# Minibinder mutations against Mini-ribonuclease 3

A histidine on one helix of Mini-ribonuclease 3, from Eubacteriales, lay against the first helix of an 87-residue minibinder. Around it the target presented aliphatic side chains, several lysines, a group of acidic residues and a proline-containing loop.

Target sequence: MNCEELNLTLSCNEAKQLNPLVLAYIGDAAYEIFVRTYLLNKNINLNAHKLHVKGIKYVNAHAQSEYMKRLMDKISEEEIGIFKRGRNAKSPTVPKNANVTEYRMATGFETLLGYLHISGQKERLKEIFEFIIGEGEV

Starting binder sequence: LSEEIEDRIAAIGYIVRNKFSSDGAFRRAYRMLRELKKVAIAAYRRAPSPQLKRLLERIVEAEEGYKKGVTPFTQAFIKLGEVLDEQ

This is the structural model for those sequences.
Amino acid sequence: MNCEELNLTLSCNEAKQLNPLVLAYIGDAAYEIFVRTYLLNKNINLNAHKLHVKGIKYVNAHAQSEYMKRLMDKISEEEIGIFKRGRNAKSPTVPKNANVTEYRMATGFETLLGYLHISGQKERLKEIFEFIIGEGEV
Amino acid sequence: LSEEIEDRIAAIGYIVRNKFSSDGAFRRAYRMLRELKKVAIAAYRRAPSPQLKRLLERIVEAEEGYKKGVTPFTQAFIKLGEVLDEQ
């Protein structure tokens, strides 16, 4: 095994064939790396526990739902379609006392990010992350 | 804040950060919050401080948020976690 096997990149058509929940699985990790790196850069001296807790405000379902709403008129029809596949997929267990709409929106958000990651659209991901940072806290 | 209090906040935070994905996670987070409250009260009695008082206030707010649902609890917990930044 070599480093290239760790850098899977699919064509857009191939990435679209993946199950949207598999794309969300990838997008969750891609978003986490962004959030963790961003927070470390802003808080170079904080320990891991404090960084972990501080990250909650960016990665919780409500925040991801709000970010996705803000993105809706900033993304292409193709990207909207990918988001909708994730939003409409049967999500992992949603807690009884949770807002189902927010959880589905968060899944769609992660599906879009996973699609962009797997299809090698690094500059597009950067644009989206910069937009999220620029819109302020939810 | 003590290492124990910080560890307990982070442990609850792990459940919150995972969007309460495992079975019973929301109730478990609440039970852990209640245990944190006991530890924070004991710490406050030994050495009162503005930071511990604010932590206790945020814990009460998170208990109230739990009654309202996942999002209100999460929002209250985010504010609770900000007490860690007061150094």
């Amino acid at each position: 095994m070599n480093c290239e096997e760790l850098n899977l990149t699919l064509s857009c058509n191939e990435a679209k064939q993946l199950n949207p929940l598999v794309l969300a699985y990838i997008g969750d990790a891609a978003y986490e790396i962004f959030v963790r790196t961003y927070l470390l850069n802003k808080n170079i001296n904080l320990n891991a526990h404090k960084l972990h807790v501080k990250g909650i405000k960016y990665v919780n379902a409500h925040a991801q739902s709000e970010y996705m709403k803000r993105l809706m008129d900033k993304i292409s029809e193709e990207e909207i379609g990918i988001f909708k596949r994730g939003r409409n997929a049967k999500s992992p267990t949603v807690p009884k006392n949770a807002n189902v709409t927010e959880y589905r929106m968060a899944t769609g958000f992660e599906t879009l990010l996973g699609y962009l990651h797997i299809s090698g659209q690094k500059e597009r991901l950067k644009e989206i992350f910069e937009f999220i940072i620029g819109e302020g806290e939810v | 804040l003590s290492e124990e209090i910080e560890d307990r906040i982070a442990a609850i935070g792990y459940i919150v950060r995972n969007k309460f994905s495992s079975d019973g996670a929301f109730r478990r987070a609440y039970r852990m919050l209640r245990e944190l409250k006991k530890v924070a009260i004991a710490a406050y009695r030994r050495a009162p401080s503005p930071q511990l008082k604010r932590l206790l206030e945020r814990i009460v707010e998170a208990e109230e948020g739990y009654k309202k649902g996942v999002t209100p609890f999460t929002q209250a917990f985010i504010k609770l976690g900000e007490v860690l930044d007061e150094q």

All structures and binding outcomes here were computed, and none was measured in the lab. That histidine, target H52, touched binder Y14 and R17, while the binder's fourth helix ran along target V53, I56 and K57. Each variant was made by mutating the running best, initially the starting binder.

## F26K

Next to the running best, the F26K variant was predicted to bind the target far worse. Binder F26, in helix 2, had rested against target N97, whereas the lysine only grazed K96 and N97. A flexible cation was probably a poor substitute for a ring, particularly beside the target's positive K96.

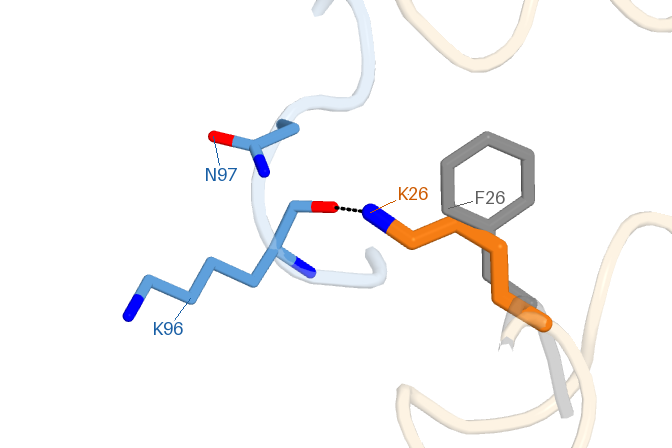
F26K beside target K96 and N97, with the old side chain in gray, the new one in orange and target residues in blue. Only one of the repeated predictions is pictured each time, with dashes for its possible hydrogen bonds; only those that persist from model to model count as bonds in the text.

## K19L

For K19L, predicted affinity was much lower than for the running best. Binder loop residue K19 had lain against target A61 and Y103, hydrogen-bonded to Q64 and, through backbone, to Y103, and formed a salt bridge with E110. Leucine kept no stable contact, suggesting that this spot needed lysine's reach and charged tip.

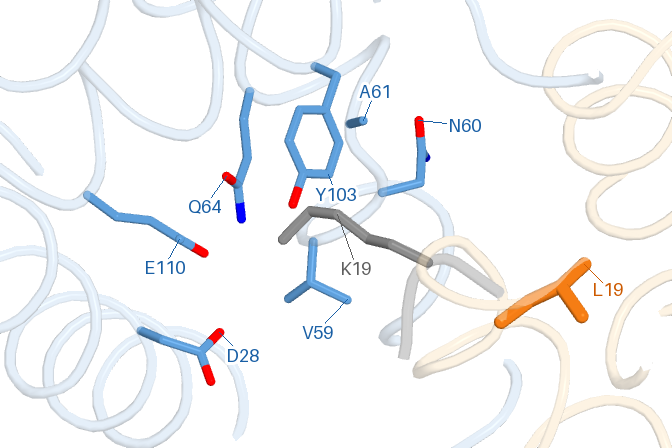
K19L with target D28, A61, Q64, Y103 and E110.

## G13W+K19F+V70F

The binder was changed by G13W+K19F+V70F, and a large impairment of predicted binding followed. No reliable bound arrangement emerged, so the new contacts were unknown. Previously, binder G13 had sat close to target H52 and I56, K19 had paired with target E110, and V70 had touched target N97 and A98. Crowding and loss of charge were both plausible, but no single mutation could be blamed.

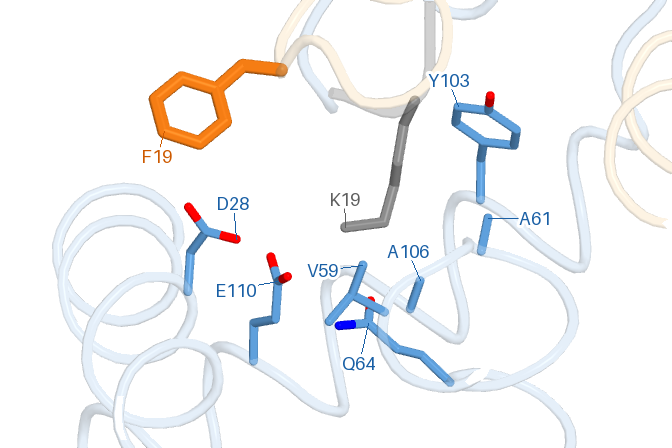
K19F, with the variant laid onto the earlier design's pose, near target D28, Y103 and E110.

## E6L

The E6L variant was predicted to bind about as well as the running best and was not kept. In helix 1, binder E6 had hydrogen-bonded to target N47 and leaned on K50. Leucine gave up the hydrogen bond but touched both H49 and K50, apparently an even trade.

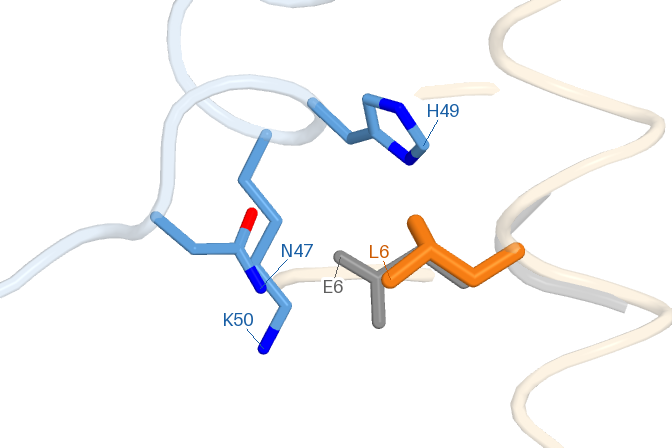
E6L with target N47, H49 and K50.

## G81L

With G81L, computed affinity fell below that of the running best. Binder G81, in helix 4, had only skimmed target V53. Leucine reached V53 and I56, but binder I78 lost its own contact with target I56. The added bulk may have displaced existing packing more than it filled empty space.

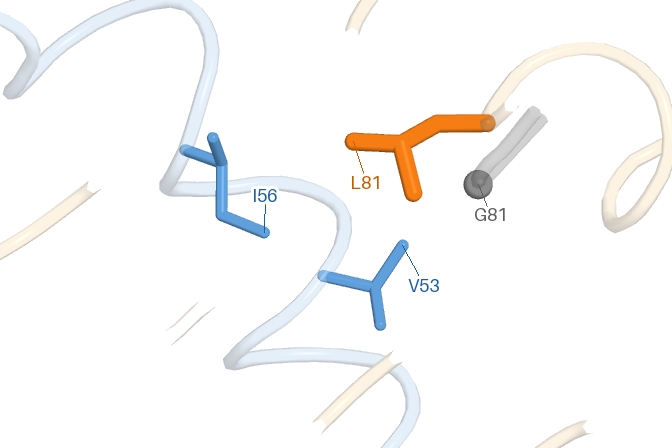
G81L with target V53 and I56.

## F20R

F20R enhanced predicted binding and became the running best. The binder's loop phenylalanine had made only glancing contact with target P95 and Y103. Arginine formed salt bridges with target D28 and E110, and neighboring binder K19 also paired with D28, although it lost its hydrogen bond to target Q64. The acidic patch seemed able to use a second positive side chain.

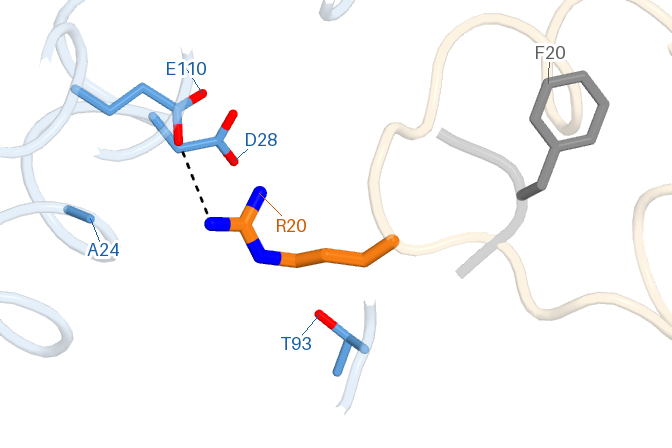
F20R, with the old binder laid onto the new pose, near target A24, D28, T93 and E110.

## D7I

Against the running best, now carrying R20, the D7I variant was predicted to bind equally well and was set aside. Binder D7, in helix 1, had hydrogen-bonded to target H49, which isoleucine merely brushed. That bond probably contributed little, as is common where water can compete.

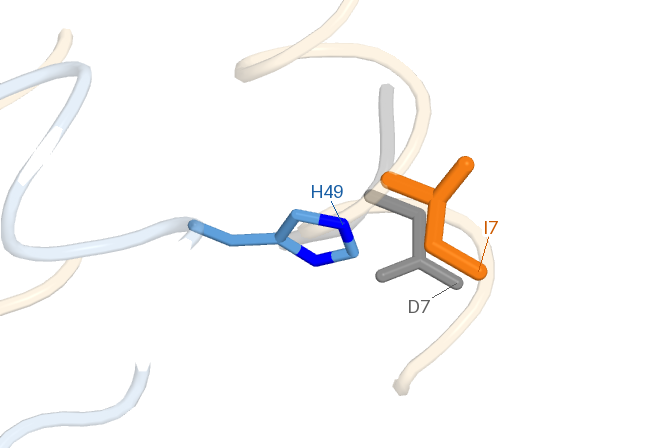
D7I with target H49.

## D85W

Predicted affinity was higher for D85W, which became the running best. Near the end of helix 4, binder D85 had formed a salt bridge with target K54. Tryptophan instead lay against V53 and K54, while binder L84 gained packing and a backbone hydrogen bond with target K50. Covering valine and the hydrocarbon stem of a lysine was evidently worth more than the ion pair.

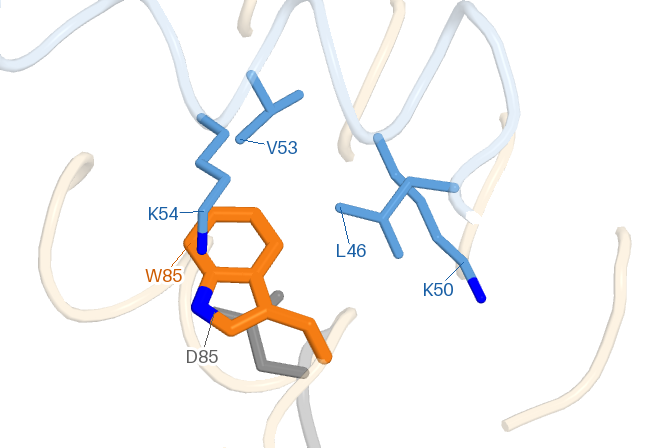
D85W with target L46, K50, V53 and K54.

## V16W

Introducing V16W into the binder, which now held R20 and W85, impaired predicted binding. Both valine and tryptophan made only marginal contact with target I56 from helix 1. Meanwhile, adjacent binder R17 lost its packing on target G55 and I56. Despite some new contacts elsewhere, the large ring may have unsettled its neighbor without finding a surface of its own.

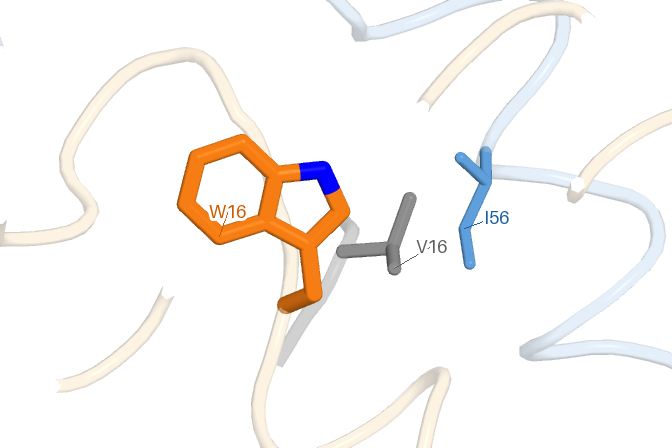
V16W with target I56.

## A42E

The A42E variant was modelled as binding about as well as the running best and was not retained. Neither alanine nor glutamate at this helix 2 position held any lasting contact with the target, so the added charge had no obvious partner there.

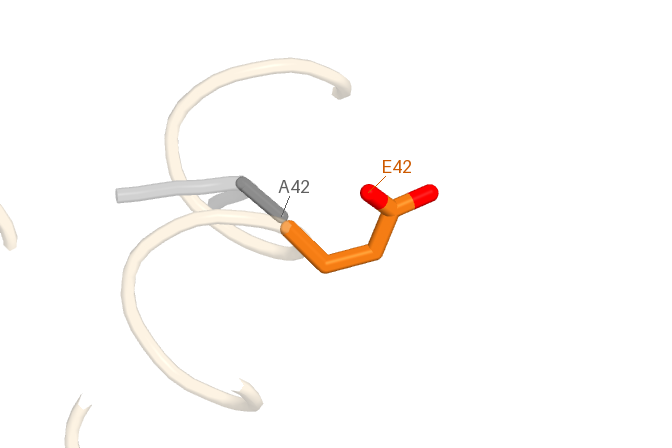
A42E, with no target residue close enough to be drawn.

## R20Y+D23E+W85D

For R20Y+D23E+W85D, predicted affinity was far below that of the running best. Binder Y20 lost arginine's salt bridge with target E110 and scarcely reached T93. Binder E23 still touched target K96, but lacked aspartate's contact with P95 and its hydrogen bond to the K96 backbone. Binder D85 traded tryptophan's packing for the original salt bridge with target K54. Two earlier gains were removed together, so the share of D23E was unknown.

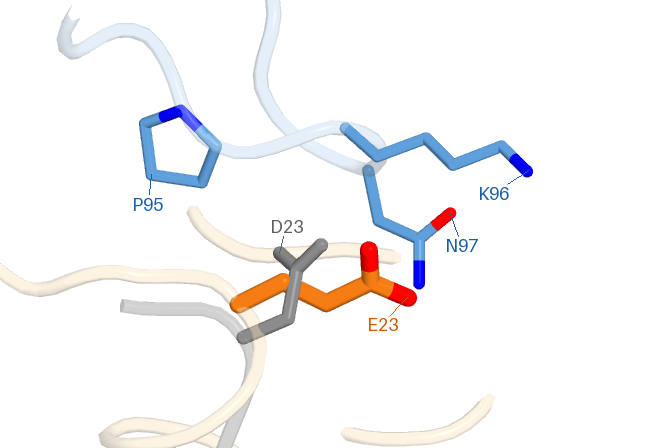
D23E with target P95, K96 and N97.

## Y14S+R17F+V70F

The binder was changed by Y14S+R17F+V70F, and predicted binding suffered greatly. Binder Y14 had covered target H49 and H52, whereas serine hardly met H52. Binder F17 kept arginine's packing but lost its salt bridge with target E32 and its hydrogen bond to the H52 backbone. Binder F70 preserved valine's contacts and added target P95. The helix 1 losses looked the likelier cause, though this variant could not separate them.

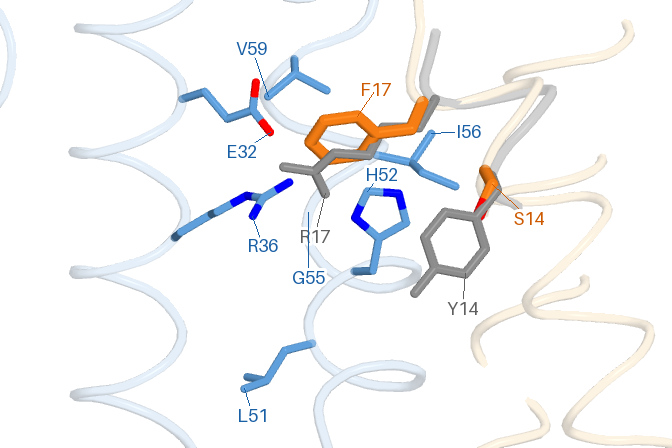
R17F and Y14S near target E32, R36, H52, I56 and V59.

## D23H

Next to the running best, the D23H variant was predicted to bind less well. Binder D23, in helix 2, had touched target P95 and K96 and hydrogen-bonded to the K96 backbone. Histidine retained only the packing on K96, as glutamate had in the earlier combination. Aspartate's short side chain may have had the geometry best suited to this loop.

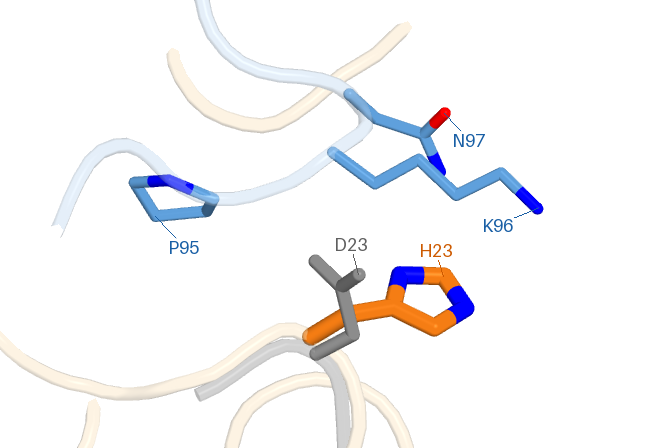
D23H with target P95, K96 and N97.

## L56I

Computed affinity for L56I was similar to that of the running best, which stayed in place. Binder position 56, in helix 3, had no persistent target contact with either side chain. Binder Y14 lost its hydrogen bond to target H49, with no apparent cost.

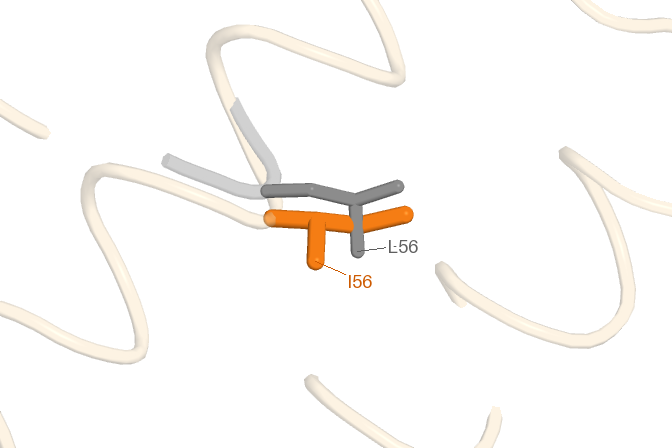
Binder L56I, with no target residue near enough to be drawn.

## K19V+R20N+L84F

K19V+R20N+L84F brought a severe impairment of predicted binding. Binder V19 lost all stable target contact, and N20 only brushed the surface, so their salt bridges to the target's acidic patch at D28 and E110 disappeared. Binder F84 still touched target K50 and V53 and added H49, but lost a backbone hydrogen bond to K50. Removal of the loop's charges was the likely explanation, consistent with K19L, although no mutation was isolated here.

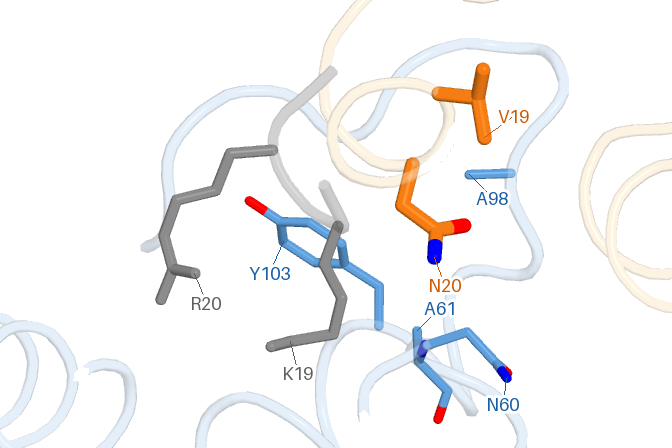
K19V and R20N, with the old binder laid onto the new pose, near target N60, A61, A98 and Y103.

## R17F

On its own, the R17F variant was predicted to bind far worse than the running best. Phenylalanine still lay against target H52, G55, I56 and V59, and it removed a positive charge from beside target R36. However, it could neither form a salt bridge with E32 nor hydrogen-bond to the H52 backbone. Those polar contacts appeared to matter greatly, and this mutation could have sufficed to explain the drop with Y14S+R17F+V70F.

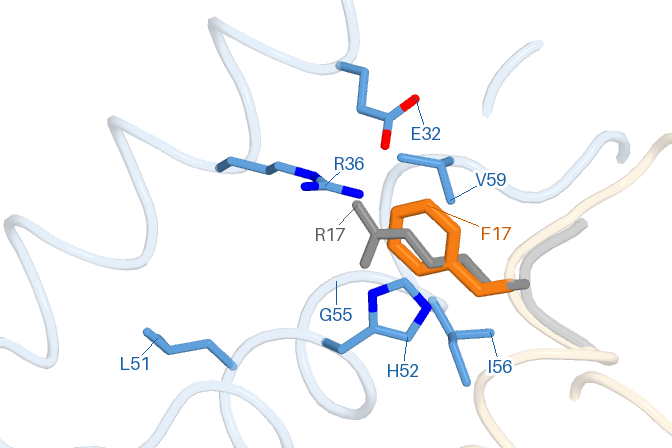
R17F with target E32, R36, H52, G55, I56 and V59.

## I9F

With I9F, predicted affinity was much lower than for the running best. Binder I9, in helix 1, had lightly touched target V53. Phenylalanine pressed against V53 more fully, but binder L84 lost its contacts with target K50 and V53. The ring may have pushed the end of helix 4 away from the target.

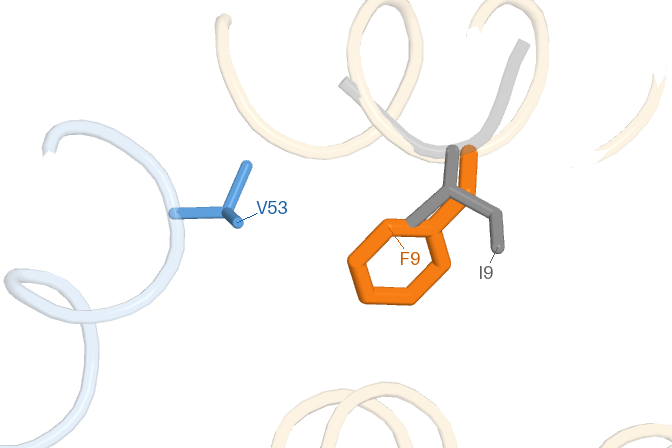
I9F with target V53.

## G13D

The binder was changed by G13D, and a large loss of predicted binding followed. Binder G13 had lain close to target H52 and I56, and with aspartate no dependable pose was obtained. G13W had also been in a variant without one. This suggested that helix 1 approached too closely to admit either side chain, and burying a charge may have added to the cost.

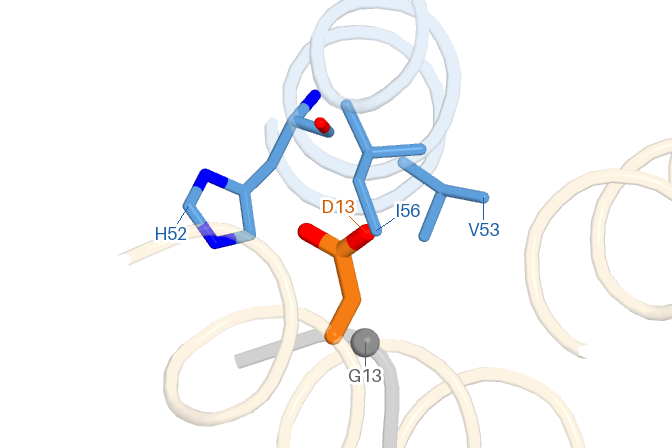
G13D with target H52, V53 and I56.

## D7S+F26W+Y30L

The D7S+F26W+Y30L variant was predicted to bind better than the running best and replaced it. Binder W26 rested on target P95, which phenylalanine had only skimmed. Binder position 7 stayed on the fringe of target H49, and position 30 had no firm target contact before or after. Binder E6 gained contacts with target N47, H49 and K50, while Y14 lost H49. Tryptophan against proline was a plausible source of the gain, but the mutations were not tested separately.

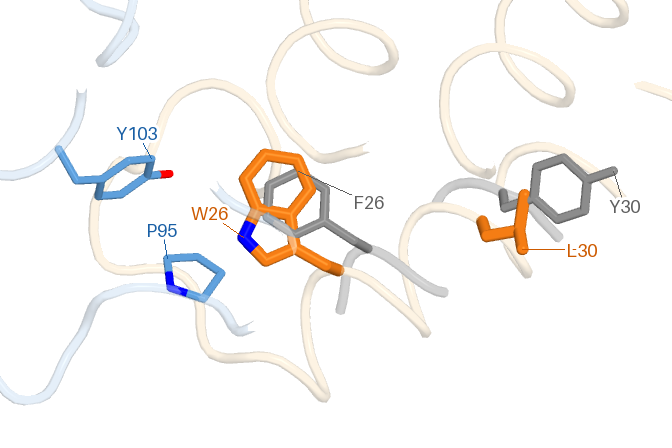
F26W and Y30L near target P95 and Y103.

## The final design

The best design overall carried D7S+F20R+F26W+Y30L+D85W. It had a confidently modelled interface and was predicted to bind far better than the starting binder.

Final binder sequence: LSEEIESRIAAIGYIVRNKRSSDGAWRRALRMLRELKKVAIAAYRRAPSPQLKRLLERIVEAEEGYKKGVTPFTQAFIKLGEVLWEQ

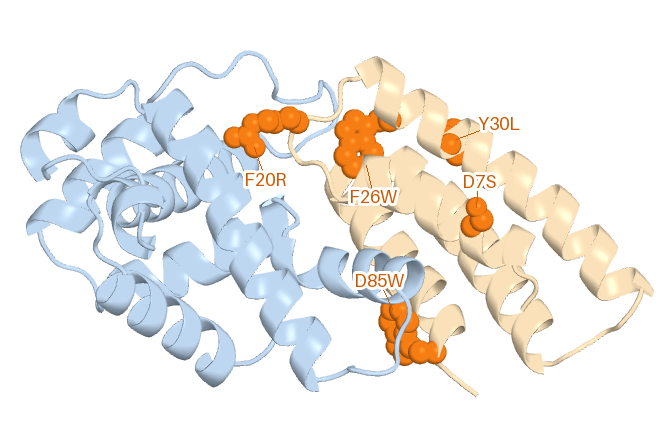
The whole final complex, with the target in pale blue, the binder in pale orange and side chains that differ from the start as orange spheres.

## What the target wants from a binder

The predictions favored long, positive side chains facing the target's acidic residues: binder R17 for target E32 and the H52 backbone, and binder K19 and R20 for the patch at target D28 and E110. Hydrophobic replacements at 17 and 19 were costly, even where packing survived.

Against the target loop from P95 to A98, they favored aspartate at binder position 23 and an aromatic ring at 26, with lysine there strongly disfavored. At binder position 85, tryptophan over target V53 and K54 was preferred to a salt bridge. Binder Y14, V70, T71, T74, F77, I78 and L84 also lined the interface, but were never mutated alone.

The models favored keeping glycine at binder positions 13 and 81 and avoiding larger aromatic side chains at 9 and 16, all of which faced target V53 or I56. Binder positions 6, 7, 42 and 56 tolerated the single mutations tried, with no predicted gain.